User: The target is a bacterial GST N-terminal domain-containing protein.

Target sequence: MDLKLYYKETCPFCKKVLRFIEKKGIKDVELVDIKADEANEKYLIEKGGMDQVPCLFIDEKPMYESMDIIKFLDEKFQ

Starting antibody Fv: VH: QVQLQESGPGLVKPSETLSLTCTVSGFPVSYSLWHWVRQAPGKGLEWLGVIRPFISPLYNTPFTSRLTISVDTSKNQFSLKLSSVTAADTAVYYCARLHDEAFAHWGQGTLVTVSS VL: EIVLTQSPDFQSVTPKEKVTITCRASQSVGIELHWYQQKPDQSPKLLIKHAKTLLSGIPSRFSGSGSGTDFTLTINSLEAEDAATYYCQQTDKYPLTFGQGTKLEIK

Modelled complex:
């Protein structure tokens, strides 16, 4: 299972997800900063369907909204 | 523009299954969170559940045994089934889209009356 | 489950007055508190998201404040069309919950 979290540092909902990942010690999520490289934001729009963060790609399928991302990660990494 | 529209029978007999469909235009159902909310006449708003792409739906606790929410990506629709209905299930049923952590898009609502 | 308690349940108000509606959460929801307006026979309409962010097209007389557990919706200089029921709602944790509503009527 390939997990990539697209985020930006100024987004409070992204910070909510990042704090959860840190607190749970989850290591298997790649963190992709959409402000570090224009290609990251381009991929998010093209494959995620909109320029919205946080977005968790699960085997290249997008999941939006911090509340659901956190619930998925909590269930996956119990 | 994202638009949602509820459809289904307005009258359902007690003990039968209430079945509604929400048709989505202007956005693919695969990319968002789709909810059902209801409102009994003269009462407040009650969240029923959500369909989340690629994971199982989540239902509010009182409805876990009776509620099924499903999605049909080929028709760009999501649906609600509520089994074993009683008069207490008479309400206006809304479909809604969660976007940027809030319900910015709602259907117009459809009244379902449970009566013999 | 996060319980949202609004106050008041009902208020009869005179046009041009300032109206304040409160929403108290049973536990912190951060800024994930939203305000909706609902007129008779209509869908709820999102006024304010994330405690304070006014939606496009919503009159500037509406404002929101608060974070954590205590939130306020303010209408500065009430107009007749503001007669409606107002709901707060949280998206911090499932199940999603609404306040019980505040009905505003015009005197």
């Amino acid at each position: 299972m390939d997990l990539k979290l697209y985020y930006k540092e100024t987004c409070p909902f992204c910070k909510k997800v990042l704090r959860f990942i840190e607190k749970k010690g989850i290591k298997d999520v790649e963190l992709v900063d959409i402000k570090a490289d224009e290609a990251n934001e381009k991929y998010l729009i093209e494959k995620g369907g909109m320029d919205q963060v946080p977005c968790l790609f699960i085997d290249e399928k997008p999941m939006y909204e911090s509340m659901d991302i956190i619930k998925f990660l909590d269930e996956k990494f119990q | 523009q994202v638009q949602l529209q509820e459809s289904g029978p307005g009258l359902v007999k007690p003990s039968e299954t209430l079945s509604l469909t929400c048709t989505v235009s202007g956005f693919p159902v695969s990319y968002s969170l789709w909810h059902w909310v209801r409102q009994a006449p003269g009462k407040g708003l009650e969240w029923l559940g959500v369909i989340r792409p690629f994971i199982s739906p989540l239902y509010n606790t009182p409805f876990t045994s009776r509620l099924t929410i499903s999605v049909d990506t080929s028709k760009n629709q999501f649906s609600l089934k509520l089994s074993s209905v009683t008069a207490a299930d008479t309400a206006v049923y809304y479909c809604a889209r969660l976007h940027d952590e809030a319900f910015a898009h709602w259907g117009q609502g459809t009244l379902v009356t449970v009566s013999s | 489950e996060i319980v949202l308690t609004q106050s008041p349940d009902f208020q009869s108000v005179t046009p041009k007055e300032k109206v304040t509606i409160t929403c108290r959460a049973s536990q912190s929801v951060g800024i994930e508190l939203h305000w909706y307006q609902q007129k008779p026979d209509q869908s709820p309409k999102l006024l304010i998201k994330h405690a304070k962010t006014l939606l496009s097209g919503i009159p500037s007389r509406f404002s929101g404040s608060g974070s954590g557990t205590d939130f306020t919706l303010t209408i500065n200089s009430l107009e007749a069309e503001d007669a409606a029921t107002y709901y707060c709602q949280q998206t911090d944790k499932y199940p999603l919950t609404f306040g019980q509503g505040t009905k505003l009527e015009i005197k």

Reply: All structures here are modeled, so every effect on binding is a prediction, not a measurement.

User: Numbering each chain sequentially, what does alanine in place of light-chain Glu32 do to binding?

Reply: It improves predicted binding, and this variant becomes the parent for further replacements. The CDR-L1 glutamate lies against target Phe13 and forms a salt bridge with target Lys16. Alanine gives up the bridge but keeps the ring contact, which light-chain Ile31 now joins, while heavy-chain Phe54 reaches target Met63. A small nonpolar group may suit this aromatic surface better than a charge.

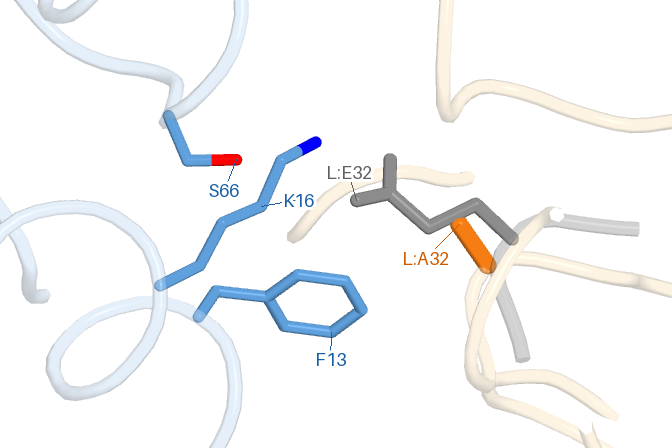
Alanine (orange) in place of light-chain Glu32 (gray), with target Phe13, Lys16 and Ser66 in blue. In every panel, a dashed line is a polar contact in that particular model; the text counts only contacts that most of the models share.

User: True or false: relative to the parent, leucine in place of heavy-chain Ile55 would favor binding.

Reply: True, as modeled, and the replacement is carried forward. In the parent, this CDR-H2 isoleucine rests only on target Met63. Leucine also reaches target Asp68, Lys71 and Phe72, and heavy-chain Leu33 picks up target Tyr64. Branching farther from the backbone probably fits the target's helix better.

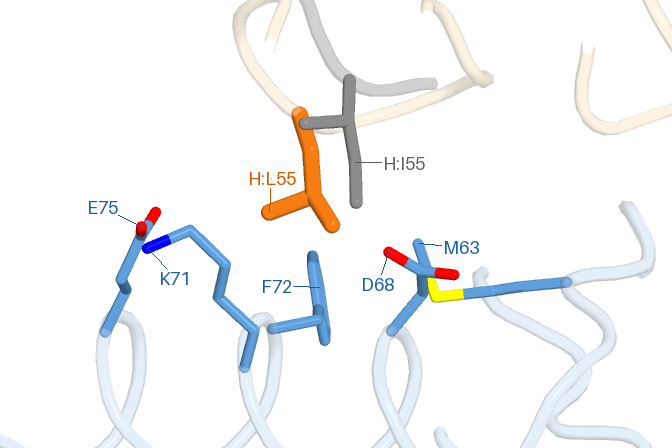
Leucine in place of heavy-chain Ile55, with target Met63, Asp68, Lys71 and Phe72.

User: Is tryptophan in place of heavy-chain Pro53 expected to increase affinity?

Reply: No; a decrease is expected, so the parent stays. Proline only grazes target Met63, whereas tryptophan leans on target Lys61. That contact does not explain the decline, but proline's rigidity may help shape CDR-H2.

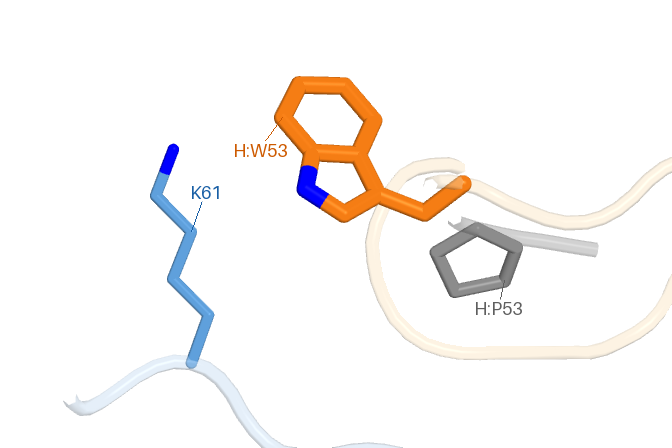
Tryptophan in place of heavy-chain Pro53, with target Lys61.

User: How do asparagine in place of heavy-chain Leu33 and valine in place of heavy-chain Arg97 together affect binding?

Reply: They greatly improve predicted binding, and both enter the parent. The CDR-H1 leucine presses against target Tyr64, Glu65 and Asp68, while asparagine merely brushes the acidic pair. In CDR-H3, arginine skims target Met50 and valine makes no lasting contact. Heavy-chain Phe27 gains target Gly49, and heavy-chain His99 loses its hydrogen bond to target Gln52. Withdrawing a greasy group from charged residues may help, but neither replacement can be credited alone.

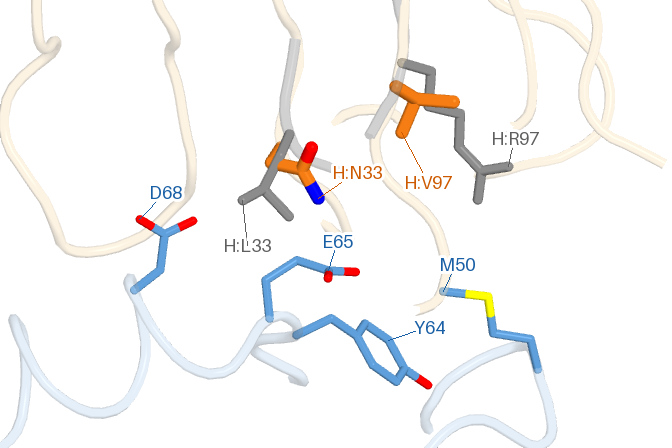
Asparagine and valine in place of heavy-chain Leu33 and Arg97, with target Met50, Tyr64, Glu65 and Asp68.

User: True or false: isoleucine in place of heavy-chain Tyr31 would favor binding.

Reply: False; predicted binding is about the same, and tyrosine stays. Both side chains meet target Pro62 from CDR-H1, with isoleucine trading target Gly48 for target Tyr64. The exchange appears roughly even.

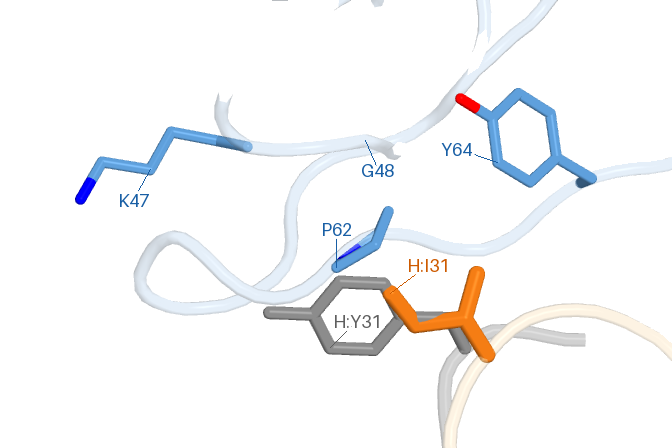
Isoleucine in place of heavy-chain Tyr31, with target Gly48, Pro62 and Tyr64.

User: Is alanine in place of heavy-chain Leu98 expected to increase affinity?

Reply: No; little change is expected, and the parent stands. Either CDR-H3 residue touches target Glu65. Heavy-chain Asn33 now contacts that glutamate too and hydrogen-bonds to target Asp68. However, light-chain Asp92 loses its backbone hydrogen bond to target Lys16, and light-chain Leu96 leaves target Met67. These shifts may cancel.

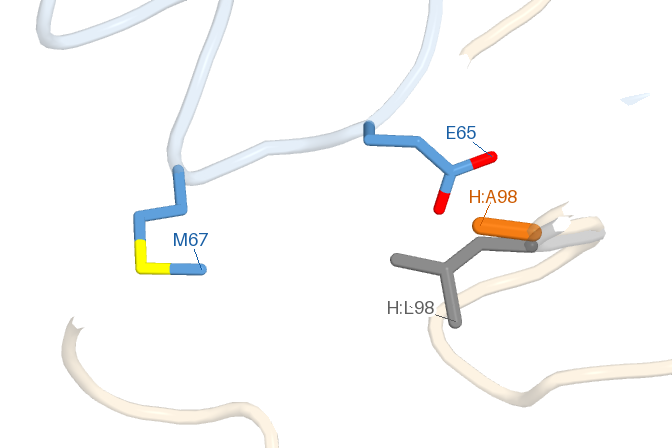
Alanine in place of heavy-chain Leu98, with target Glu65 and Met67.

User: Briefly, what does glycine in place of heavy-chain Phe27 do to binding?

Reply: It impairs predicted binding and is not kept. The CDR-H1 phenylalanine covers Gly49 and Met50 in a target loop, whereas glycine holds no stable contact. Losing that nonpolar cover is the likely cost, perhaps along with a floppier backbone.

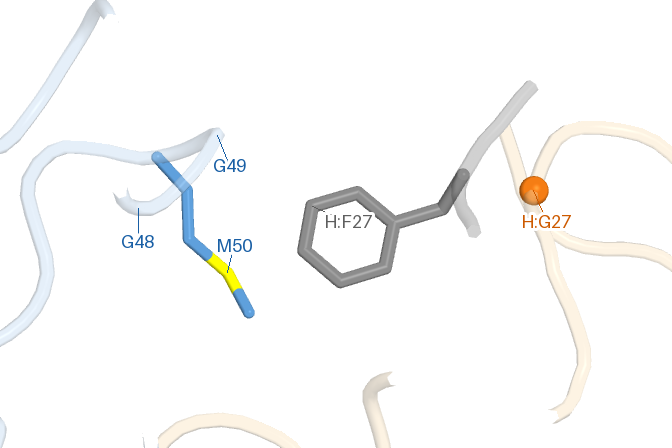
Glycine in place of heavy-chain Phe27, with target Gly49 and Met50.

User: True or false: isoleucine in place of light-chain Tyr94 would favor binding.

Reply: False; it is predicted to disfavor binding strongly, so tyrosine remains. This CDR-L3 tyrosine lies across target Met67 and Asp68 and hydrogen-bonds to the aspartate. Isoleucine retains only the methionine contact, which light-chain Leu96 loses. A ring tipped with a hydroxyl seems well matched to these adjoining nonpolar and acidic residues.

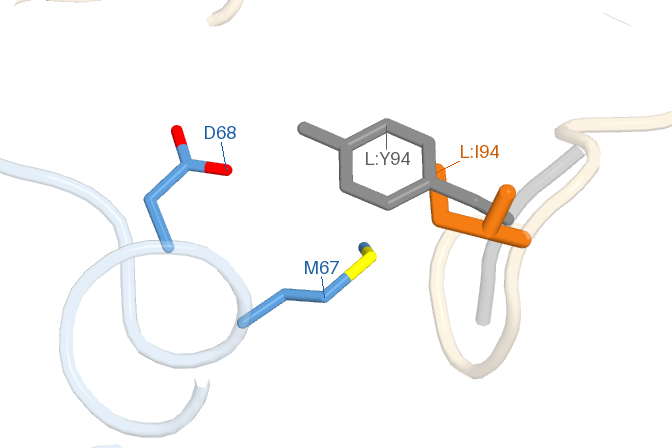
Isoleucine in place of light-chain Tyr94, with target Met67 and Asp68.

User: Are lysine in place of heavy-chain Leu98 and tyrosine in place of heavy-chain Asp100 together expected to increase affinity?

Reply: No; a decrease is expected, and neither is kept. Lysine meets target Glu65 as leucine does. Tyrosine preserves the contacts with target Gln52, settles against target Val53 and hydrogen-bonds to the target backbone at Asp51 and Val53. Heavy-chain Asn33 adds hydrogen bonds to target Tyr64 and Asp68.

Yet heavy-chain positions 100 and 101 lose their backbone hydrogen bonds to target Glu65, heavy-chain His99 leaves target Met50, and light-chain Leu96 leaves target Met67. CDR-H3 may sit less well, through either replacement or both.

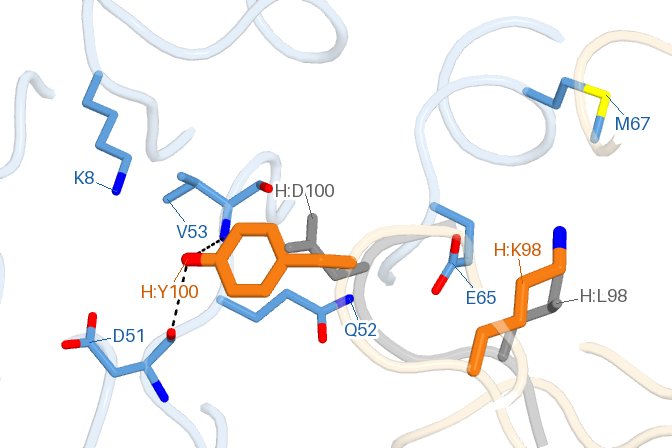
Lysine and tyrosine in place of heavy-chain Leu98 and Asp100, with target Asp51, Gln52, Val53 and Glu65.

User: What does leucine in place of both heavy-chain Phe27 and Phe54 do to binding?

Reply: It greatly impairs predicted binding, so both rings stay. At heavy-chain position 27, leucine still covers target Gly49 and Met50. At position 54 in CDR-H2, phenylalanine spans target Ile58, Lys61, Met63 and Phe72, but leucine reaches only Ile58. Heavy-chain His99 leaves target Met50 and heavy-chain Asp100 loses its backbone bond to target Glu65, although heavy-chain Asn33 gains hydrogen bonds to target Tyr64 and Asp68. Uncovering the largely hydrophobic patch is a plausible cause, but no variant separates the replacements.

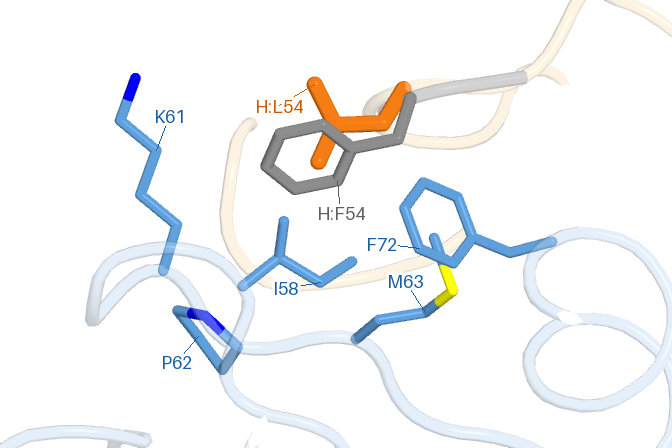
Leucine in place of heavy-chain Phe54, with target Ile58, Lys61, Met63 and Phe72.

User: True or false: tyrosine in place of heavy-chain Arg52 would favor binding.

Reply: False; modeled binding weakens, and arginine is retained. This CDR-H2 arginine forms a salt bridge with target Asp68. Tyrosine touches that aspartate and target Met63 but offers no charge. New hydrogen bonds link heavy-chain Asn33 to target Asp68 and the backbone of heavy-chain Ser56 to target Lys71 and Glu75. Meanwhile, heavy-chain Phe27 leaves target Gly49 and Met50, and heavy-chain Tyr31 leaves target Pro62. The lost bridge and CDR-H1 packing probably outweigh the gains.

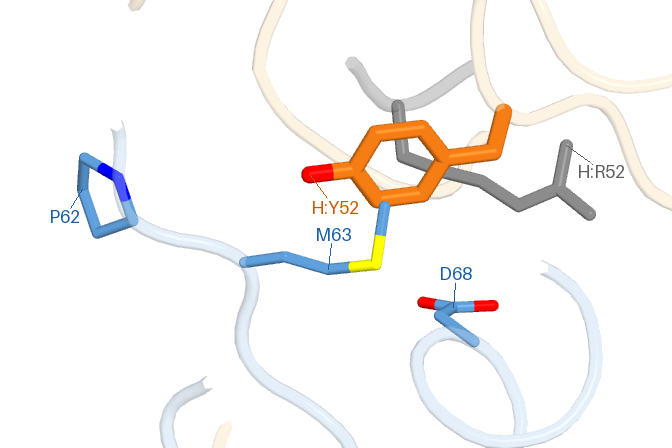
Tyrosine in place of heavy-chain Arg52, with target Pro62, Met63 and Asp68.

User: Is serine in place of heavy-chain Asp100 expected to increase affinity?

Reply: No; no real change is expected, and the parent stands. Serine loses aspartate's packing against target Gln52 but keeps the hydrogen bonds to target Gln52 and Glu65. These come from the CDR-H3 backbone, which may explain the tolerance.

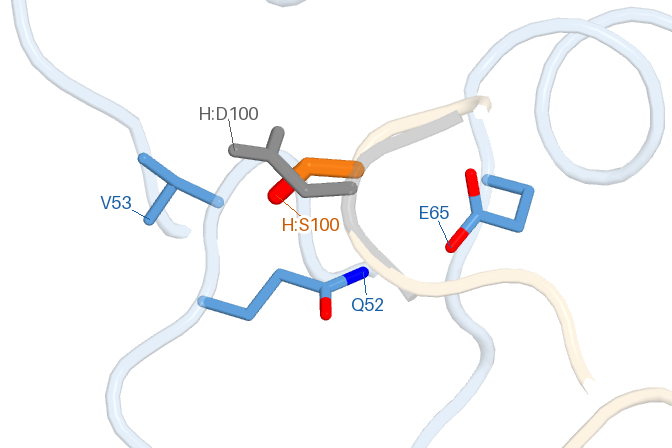
Serine in place of heavy-chain Asp100, with target Gln52, Val53 and Glu65.

User: How do histidine in place of heavy-chain Asn33 and valine in place of light-chain Ala32 together affect binding?

Reply: They sharply impair predicted binding, and both are dropped. Where asparagine hardly engages, histidine presses on target Tyr64, Glu65 and Asp68, hydrogen-bonding to the tyrosine's backbone and the aspartate. Valine keeps alanine's contact with target Phe13, but light-chain Ile31 loses target Pro12 and Phe13, and light-chain Asp92 loses its backbone bond to target Lys16. Extra bulk at either site may displace the light chain.

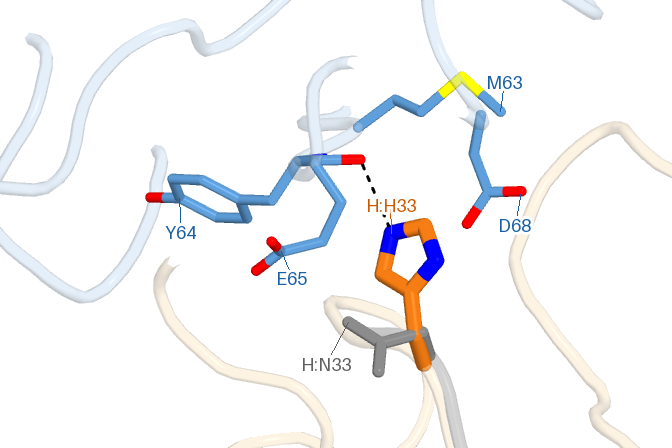
Histidine in place of heavy-chain Asn33, with target Tyr64, Glu65 and Asp68.

User: True or false: glutamate in place of light-chain Asp92 would favor binding.

Reply: False; computed binding is essentially unaffected, so aspartate stays. The longer CDR-L3 acid loses the backbone hydrogen bond to target Lys16 but preserves the salt bridge, which may be enough here.

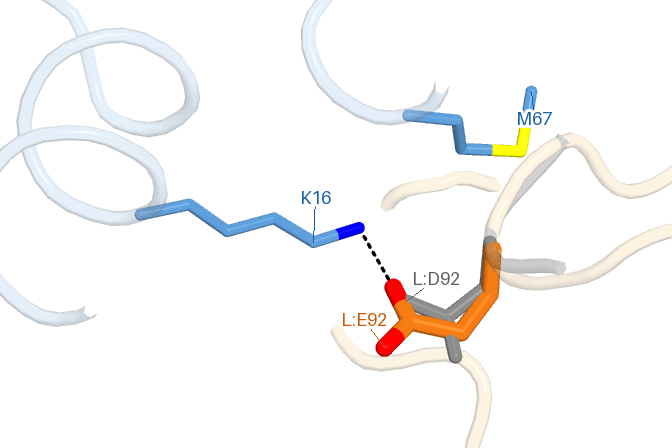
Glutamate in place of light-chain Asp92, with target Lys16 and Met67.

User: Is leucine in place of light-chain Ile31 expected to increase affinity?

Reply: No; similar affinity is expected, and the parent is unchanged. Isoleucine in CDR-L1 touches target Pro12 and Phe13, and leucine only the proline. Other binder residues still surround the target's ring, possibly cushioning the loss.

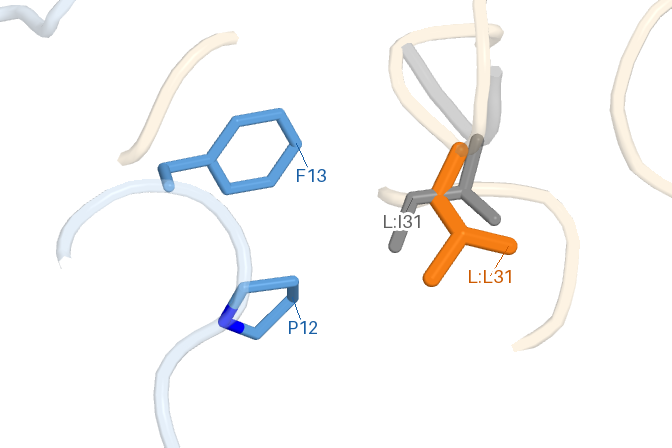
Leucine in place of light-chain Ile31, with target Pro12 and Phe13.

User: Briefly, what does serine in place of heavy-chain His99 do to binding?

Reply: It has no clear predicted effect and is not adopted. This CDR-H3 histidine rests against target Met50, while serine instead hydrogen-bonds to target Gln52, apparently a comparable trade.

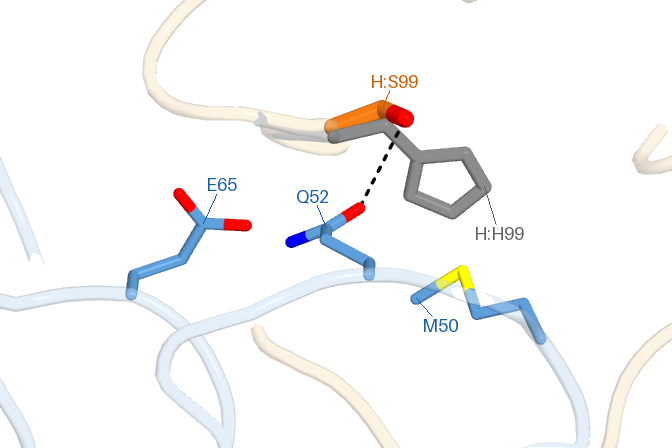
Serine in place of heavy-chain His99, with target Met50, Gln52 and Glu65.

User: True or false: lysine in place of heavy-chain Tyr31 would favor binding.

Reply: False; predicted binding hardly moves, and tyrosine remains. Lysine gives up target Gly48, hydrogen-bonds to the backbone of target Lys47 and still meets target Pro62. Tyrosine, isoleucine and lysine all reach that proline, suggesting that a ring is optional.

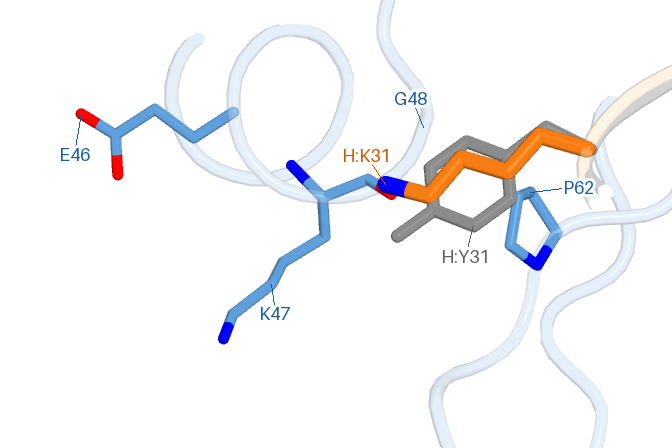
Lysine in place of heavy-chain Tyr31, with target Lys47, Gly48 and Pro62.

User: Which variant is best overall?

Reply: The one with light-chain Ala32 and heavy-chain Asn33, Leu55 and Val97. It is predicted to bind far better than the starting antibody, with a confidently modeled interface.

Its sequence: VH: QVQLQESGPGLVKPSETLSLTCTVSGFPVSYSNWHWVRQAPGKGLEWLGVIRPFLSPLYNTPFTSRLTISVDTSKNQFSLKLSSVTAADTAVYYCAVLHDEAFAHWGQGTLVTVSS VL: EIVLTQSPDFQSVTPKEKVTITCRASQSVGIALHWYQQKPDQSPKLLIKHAKTLLSGIPSRFSGSGSGTDFTLTINSLEAEDAATYYCQQTDKYPLTFGQGTKLEIK

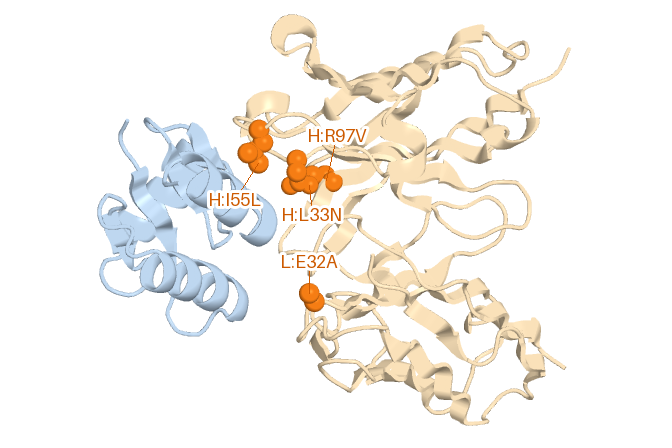
The whole complex, with the target pale blue, the binder pale orange and side chains that differ from the start as orange spheres.

User: What does this target want from a binder?

Reply: The predictions favor nonpolar cover from heavy-chain Phe27 over target Gly49 and Met50, and from heavy-chain Leu55 and probably Phe54 around target Met63 and Phe72, with heavy-chain Pro53 retained. At target Asp68 they favor the positive charge of heavy-chain Arg52 and the hydrogen-bonding ring of light-chain Tyr94.

Small, nonpolar light-chain Ala32 suits target Phe13, and either acid at light-chain position 92 pairs with target Lys16. Heavy-chain Asn33 and Val97 are supported only as a pair. CDR-H3 backbone bonds to target Glu65 seem worth preserving, while heavy-chain positions 31, 98, 99 and 100 and light-chain position 31 tolerate the single replacements tried.

The predictions argue against stripping the anchoring rings or the charge facing target Asp68, and against the bulkier combinations tried around target Glu65, even where they add hydrogen bonds.